Designing a minibinder for the ribosomal protein bL21

The target is the large ribosomal subunit protein bL21, a bacterial protein that binds ribosomal RNA. The chosen site is a chemical patchwork. Strands present greasy side chains that a binder can cover, but lysines and a glutamine sit among them, and an aspartate lies at one edge. A binder must bury nonpolar surface without stranding those charged and polar groups. All the structures and outcomes below are computed by a prediction model, and none has been tested at the bench.

Target sequence: MYAIVEIAGKQFKVTKDLYIYTPKMDQEAGSSVSFDKILLLQNDQDIQVGDPTVAGAKIEGKVIEHVKGDKIIVFKRKRRKGYKTKQGHRQGYTKVLIQNILR

Starting binder, a 66-residue minibinder: GKEFEELKKEIKELIKELEKKGKKEFSRKMIKLFREILNQPPDESQFEVYEVLLEILKKMLKKINQ

This is the structural model for those sequences.
Amino acid sequence: MYAIVEIAGKQFKVTKDLYIYTPKMDQEAGSSVSFDKILLLQNDQDIQVGDPTVAGAKIEGKVIEHVKGDKIIVFKRKRRKGYKTKQGHRQGYTKVLIQNILR
Amino acid sequence: GKEFEELKKEIKELIKELEKKGKKEFSRKMIKLFREILNQPPDESQFEVYEVLLEILKKMLKKINQ
Repeated sequence: MYAIVEIAGKQFKVTKDLYIYTPKMDQEAGSSVSFDKILLLQNDQDIQVGDPTVAGAKIEGKVIEHVKGDKIIVFKRKRRKGYKTKQGHRQGYTKVLIQNILR
Repeated sequence: GKEFEELKKEIKELIKELEKKGKKEFSRKMIKLFREILNQPPDESQFEVYEVLLEILKKMLKKINQ
């Protein structure tokens, strides 16, 4: 069973007991969080597609920690050294444990 | 990357095929959702999401073509 969830405008594939790294959240480490923008649920052989979200579906998680990391630069060939827009930009992320996917 | 763009292109092609062959409300809702996801700026974290979309599209088209 997995879901596609939208968090802070980004989409994530999630399963129970998965860690994900979301854009920084305000909740403290150890806090429970929930996500209700579930776009798609796949359960065994059934697929539920949201319009735009799957009604009654919910994901429960726990904030593990807040970390800083470099932006993933998969297209280094597109960037020139010394080009602006990267100044002081260590992006903040929140590590979240996915605890339950509820329907 | 080029691998990411190739994956995106393949997904777009399968969506067009599903839109042509699939007439059910479920197919229309799925196509709408998948296109919205593809319109997002590319991000490495979305690679797994794109792989899910591709897998679902292939399964549905295989079923329709049977």

In the starting model, two binder helices and the loop between them met the target. From helix 2, Phe26, Met30, Leu33 and Phe34 covered the target's Leu39, Leu40, Ile47 and Val49. From helix 3, Val49, Val52 and Ile56 covered a surface running from the target's Tyr2, Ile4 and Phe12 to Leu40 and Ile47. In the loop, the binder's Asp43 formed a salt bridge with the target's Lys10, and its Gln46 a hydrogen bond with Gln11. Each mutant below is compared with the parent, meaning the best design up to that point.

1. The first edit was phenylalanine 4 to alanine, in the binder's helix 1. Phe4 had no lasting contact with the target. Predicted binding was essentially unchanged, so the starting design remained the parent. Ala4 made no contact either, and the binder's Leu33 lost its contact with the target's Leu40. The likely reason for the small effect is that the removed ring had not been part of the interface.

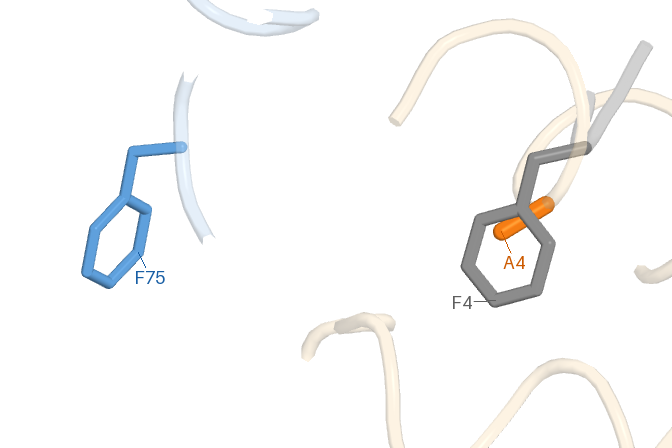
Phenylalanine 4 to alanine, with the target's Phe75; here and in later close-ups the old side chain is gray, the new one orange and the target's residues blue. These views use one predicted model apiece and draw its polar contacts as dashes; only those that persist from model to model count as bonds in the text.

2. The next edit, glutamate 44 to aspartate, shortened an acidic side chain in the binder's loop. Glu44 had no steady contact with the target. Predicted binding stayed about the same, and the parent was kept. Asp44 did not reach the target either, though its neighbors Asp43 and Ser45 now touched the target's Lys10 and Phe12. The edit kept the negative charge, which probably helps explain why so little changed.

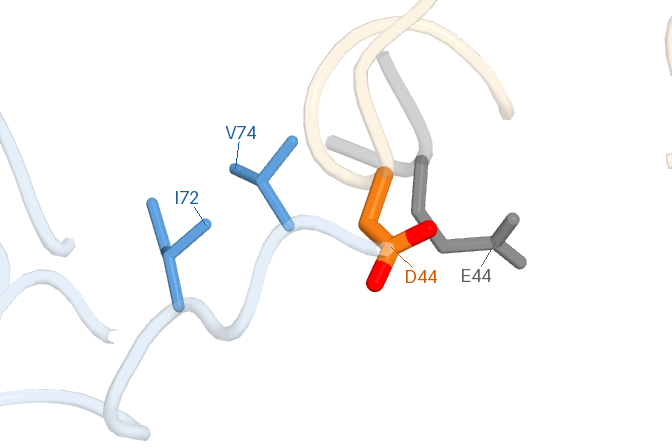
Glutamate 44 to aspartate in the binder's loop, with the target's Ile72 and Val74.

3. The same loop position was then changed from glutamate 44 to glutamine, which keeps the length but removes the charge. As before, the old residue had no steady target contact. The mutant was predicted to bind about as well as the parent, which stayed in place. Gln44 found no partner, while the binder's Asp43 gained a contact with the target's Lys10. In this pose, the charge at 44 was apparently doing little work.

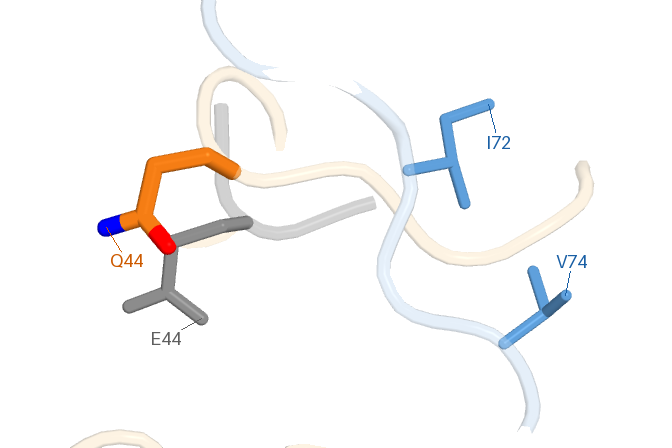
Glutamate 44 to glutamine, with the target's Ile72 and Val74.

4. One residue along the loop, the edit was serine 45 to valine. Ser45 made only slight contact with the target's Lys10. Predicted binding was stronger, and this mutant became the parent. Val45 lay against the target's Gln11, while the binder's Glu44 and Gln46 both formed backbone-to-backbone hydrogen bonds with Gln11. Glu44 also rested against Lys10. In exchange, the Asp43 salt bridge and the earlier Gln46 hydrogen bond disappeared. A nonpolar side chain may suit this spot better than a small polar one.

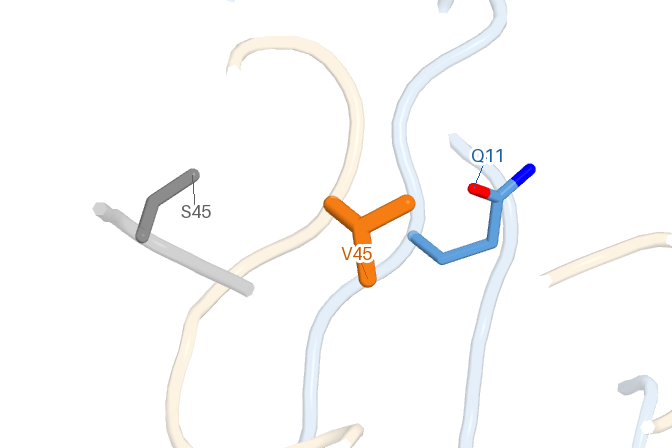
Serine 45 to valine, with the target's Gln11 and the old binder laid onto the new pose.

5. Position 45 was edited again, from valine 45 to glutamine. In the parent, Val45 rested on the target's Gln11. Predicted binding was weaker, so valine stayed. Gln45 touched the target's Phe12 and Tyr21 and hydrogen-bonded to the backbone of Tyr21. Salt bridges also appeared from the binder's Lys29 to the target's Asp51 and from Asp43 to Lys10. However, Glu44 lost its contact with Lys10, and both backbone pairings with Gln11 vanished. Losing that pairing may have cost more than the new polar contacts returned.

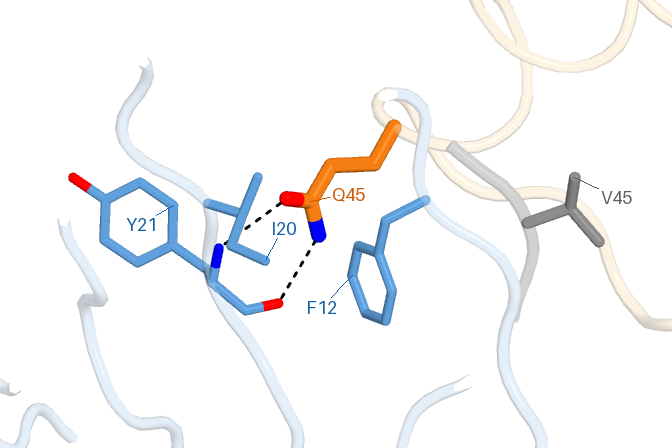
Valine 45 to glutamine, with the target's Phe12, Ile20 and Tyr21 and the old binder laid onto the new pose.

6. This mutant carried two edits in helix 3: glutamate 55 to glutamine and isoleucine 56 to methionine. Glu55 had only grazed the target's Tyr2, whereas Ile56 covered Leu40 and Ile47. The pair was predicted to bind more weakly, and the parent was retained. Gln55 made no steady contact. Met56 kept both of the old contacts and added Tyr2 and Gln42, but the binder's Phe34 came away from Leu40. Methionine's longer, more flexible chain may be a poorer fit, though the two edits cannot be separated.

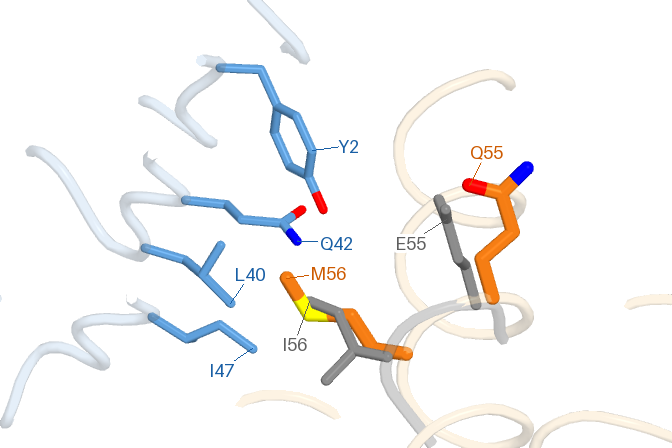
Glutamate 55 to glutamine and isoleucine 56 to methionine, with the target's Tyr2, Leu40, Gln42 and Ile47.

7. Valine 49 to histidine was an edit near the start of helix 3. In the parent, the binder's Val49 sat against the target's Ile4, Gln11, Phe12 and Lys13. Predicted binding was much weaker, and the parent stood. The model no longer placed the binder with confidence, so no new contacts can be read. Histidine is more polar than valine, which probably makes it a poor match for the nonpolar part of this surface.

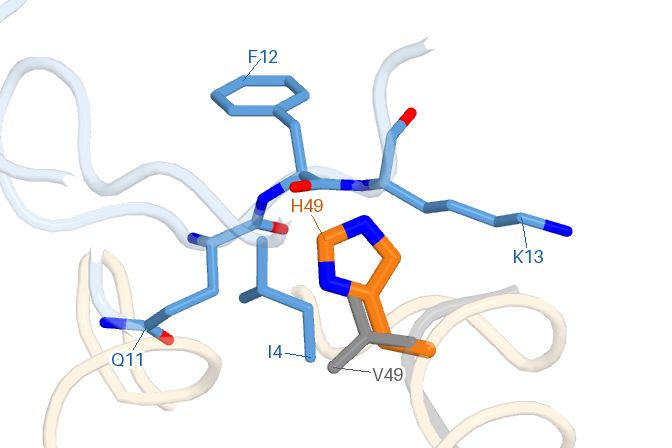
Valine 49 to histidine, laid onto the earlier design's pose, with the target's Ile4, Gln11, Phe12 and Lys13.

8. Lysine 9 to arginine was an edit in helix 1, at a position with no steady target contact. Predicted binding did not noticeably change, and the parent stayed as it was. Arg9 made no contact either. One positive side chain had replaced another away from the interface, so a flat result is what chemistry would suggest.

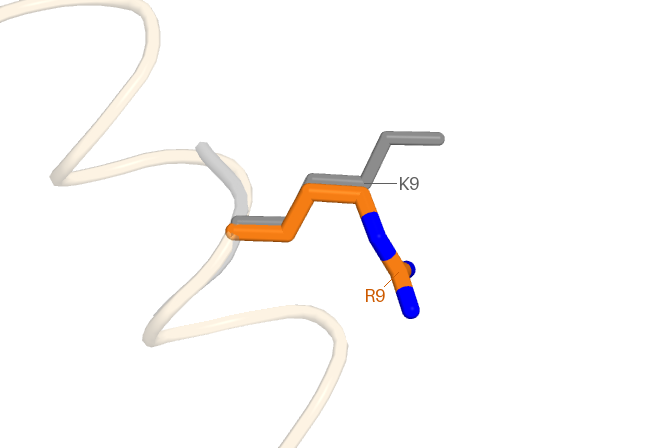
Lysine 9 to arginine, with no target residue close enough to be drawn.

9. Lysine 20 to arginine was a similar swap, also in helix 1. Lys20 had no steady contact with the target. The mutant was predicted to be on a par with the parent, which was kept. Arg20 also stayed clear of the target. Again the charge was preserved, and the position seems to lie outside the interface.

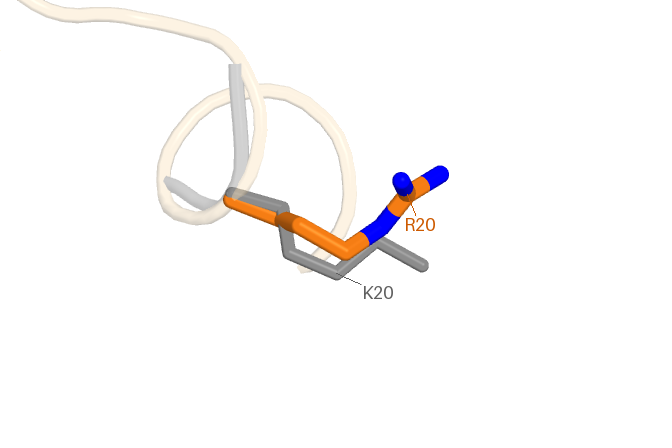
Lysine 20 to arginine, with no target residue close enough to be drawn.

10. In helix 2, the edit was methionine 30 to isoleucine. Met30 lay against the target's Val49. Predicted binding was stronger, and the isoleucine mutant became the parent. Ile30 touched the same residue, Val49, so the contacts alone do not explain the gain. One possibility is that the stiffer isoleucine loses less freedom than methionine when it is buried.

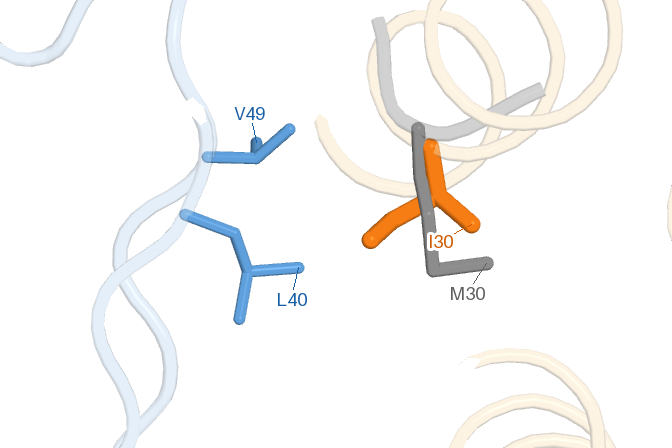
Methionine 30 to isoleucine, with the target's Leu40 and Val49.

11. Two edits came together here: isoleucine 30 to phenylalanine and glutamate 48 to asparagine. Ile30 touched the target's Val49, and Glu48, in helix 3, lay along Lys13. Predicted binding was much weaker, and the parent was kept. Phe30 reached both Ile47 and Val49, and Asn48 stayed on Lys13. Elsewhere, the binder's Phe26 lost Ile47, Phe34 lost Leu40 and Glu44 lost Lys10. The bulky ring may have crowded its neighbors, but losing the negative charge at 48 could also have contributed.

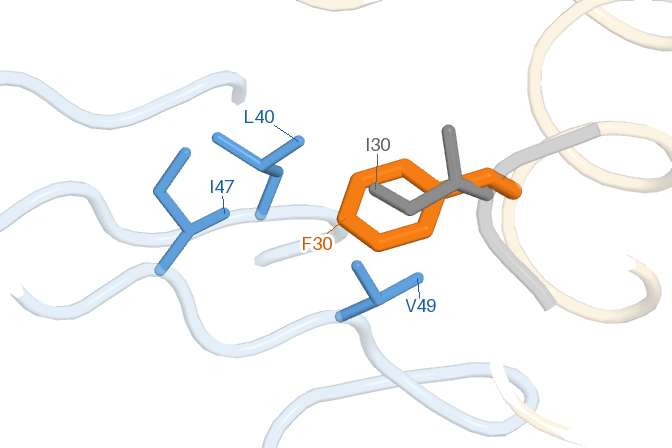
Isoleucine 30 to phenylalanine, from the mutant that also carried asparagine 48, with the target's Leu40, Ile47 and Val49.

12. The next pair was lysine 29 to isoleucine, in helix 2, and valine 45 to leucine, in the loop. Lys29 rested on the target's Val49, and Val45 on Gln11. The mutant was predicted to bind far more weakly, leaving the parent in place. The whole pose shifted. Ile29 now lay against Asp51, Leu45 only brushed Tyr21, and the binder's Phe26, Phe34 and Glu44 each lost a contact. A nonpolar side chain beside an acidic one is a poor pairing, but the share of each edit is unknown.

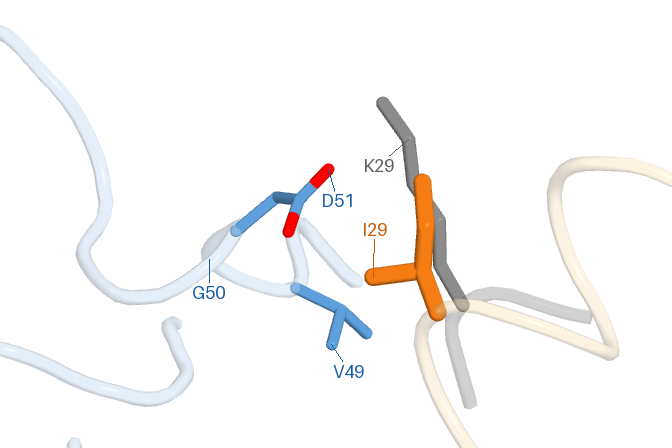
Lysine 29 to isoleucine, from the mutant that also carried leucine 45, with the target's Val49, Gly50 and Asp51.

13. Another pair in helix 2 was lysine 32 to arginine and leucine 33 to phenylalanine. Lys32 formed a salt bridge with the target's Asp51, and Leu33 covered Leu39, Leu40 and Val49. Predicted binding dropped sharply, and the parent stayed. Arg32 made only slight contact with Asp51. Phe33 kept its three contacts and added Ile4, yet the binder's Phe26 lost Ile47 and Val49, and Phe34 lost Leu40. The larger ring may have displaced those neighbors, although the lost salt bridge could matter too.

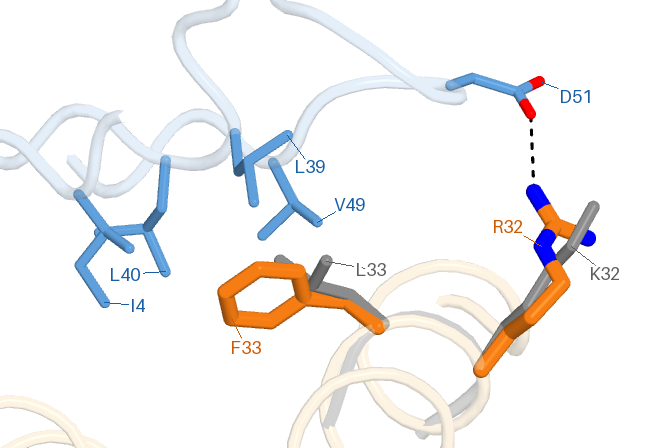
Lysine 32 to arginine and leucine 33 to phenylalanine, with the target's Ile4, Leu39, Leu40, Val49 and Asp51.

14. Leucine 33 to isoleucine was paired with valine 52 to isoleucine, in helix 3. Leu33 covered the target's Leu39, Leu40 and Val49, while Val52 covered Tyr2, Ile4 and Lys13. Predicted binding was much weaker, and the parent was unchanged. The model gave no trustworthy placement, so the contacts cannot explain the fall. Both new side chains were still nonpolar, which suggests that shape or size was at fault, but not at which position.

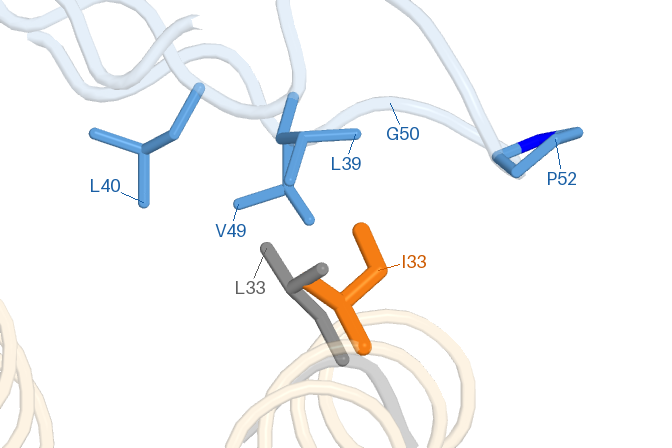
Leucine 33 to isoleucine, from the mutant that also carried isoleucine 52, with the target's Leu39, Leu40, Val49, Gly50 and Pro52.

15. Leucine 33 to isoleucine was then made alone, with the binder's Val52 left in place. The old residue had the same three partners, Leu39, Leu40 and Val49 of the target. Predicted binding was again much weaker, so leucine stayed. Ile33 touched Val49 and Gly50 but lost both target leucines. Isoleucine is as greasy as leucine but branches differently, so shape is the likely problem. This edit was harmful by itself, which leaves the effect of isoleucine 52 unknown.

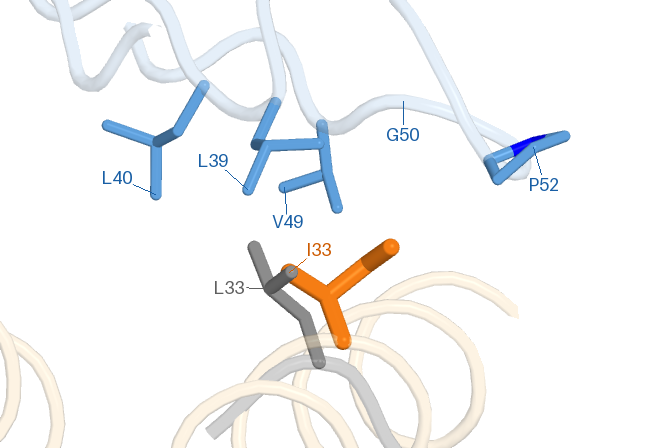
Leucine 33 to isoleucine as a single edit, with the target's Leu39, Leu40, Val49, Gly50 and Pro52.

16. This mutant combined phenylalanine 26 to leucine, in helix 2, with glutamate 44 to aspartate, in the loop. Phe26 covered the target's Ile47 and Val49. Glu44, since the change to valine 45, had touched Lys10 and paired with Gln11 through its backbone. Predicted binding was stronger, and the mutant became the parent. Leu26 kept both of its contacts. Asp44 kept its own and added a salt bridge with Lys10, while the backbone of the binder's Asp43 hydrogen-bonded to Lys10. The new charge pairing may have helped, but the two edits were not tested apart here.

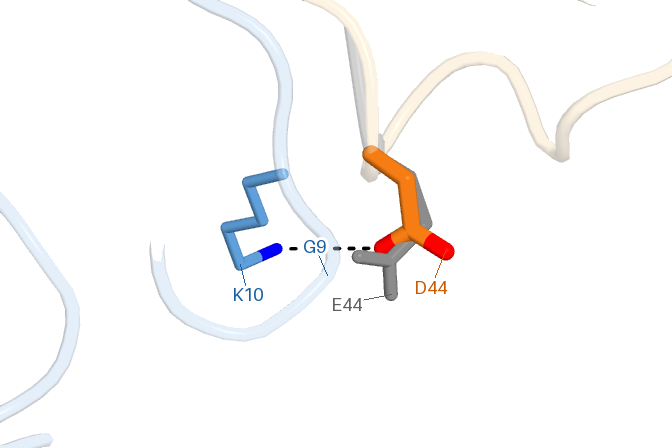
Glutamate 44 to aspartate, from the mutant that also carried leucine 26, with the target's Gly9 and Lys10.

That last mutant was the best design overall, and its predicted binding was far stronger than that of the starting design. It carries four changes: leucine 26, isoleucine 30, aspartate 44 and valine 45.

Final binder: GKEFEELKKEIKELIKELEKKGKKELSRKIIKLFREILNQPPDDVQFEVYEVLLEILKKMLKKINQ

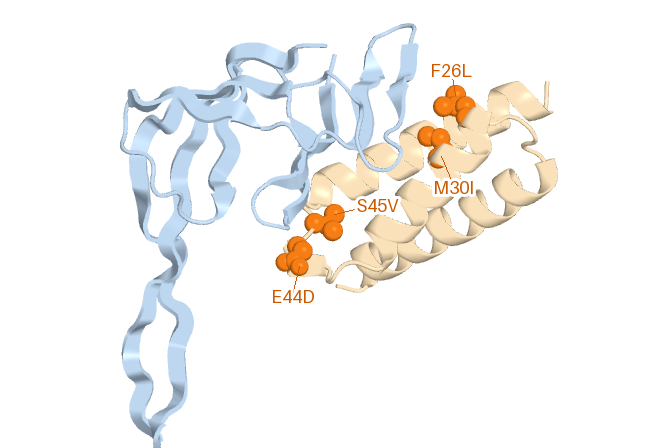
The whole final complex, with the target pale blue, the binder pale orange and the side chains that differ from the start shown as orange spheres.

What does this target want from a binder? The predictions favor a nonpolar core of closely fitted side chains. Position 33 should be leucine: isoleucine alone was costly, and phenylalanine also failed, though alongside another edit. Position 49 favors valine over histidine against the target's Ile4 and Phe12. Position 30 favors isoleucine over methionine, and a large ring there is a risk. Isoleucine 56 and valine 52 are best kept, though neither was tested by itself. Leucine works at 26, at least together with aspartate 44.

Around that core, charges should meet their opposites. Acidic residues at 43 and 44 suit the target's Lys10, although aspartate 44 helped only in the later setting, and in company. Lysine 32 pairs with the target's Asp51, and lysine 29 is safer left alone than made nonpolar. At 45, valine was favored over serine and glutamine, perhaps because it helps the loop's backbone pair with Gln11; in the final model it has no steady target contact of its own.

The edits to avoid are polar groups facing the greasy patch, and swaps that add contacts at one position while loosening its neighbors. More contacts did not reliably mean stronger predicted binding. Positions 4, 9 and 20, away from the interface, tolerated the changes tried and offered little to gain.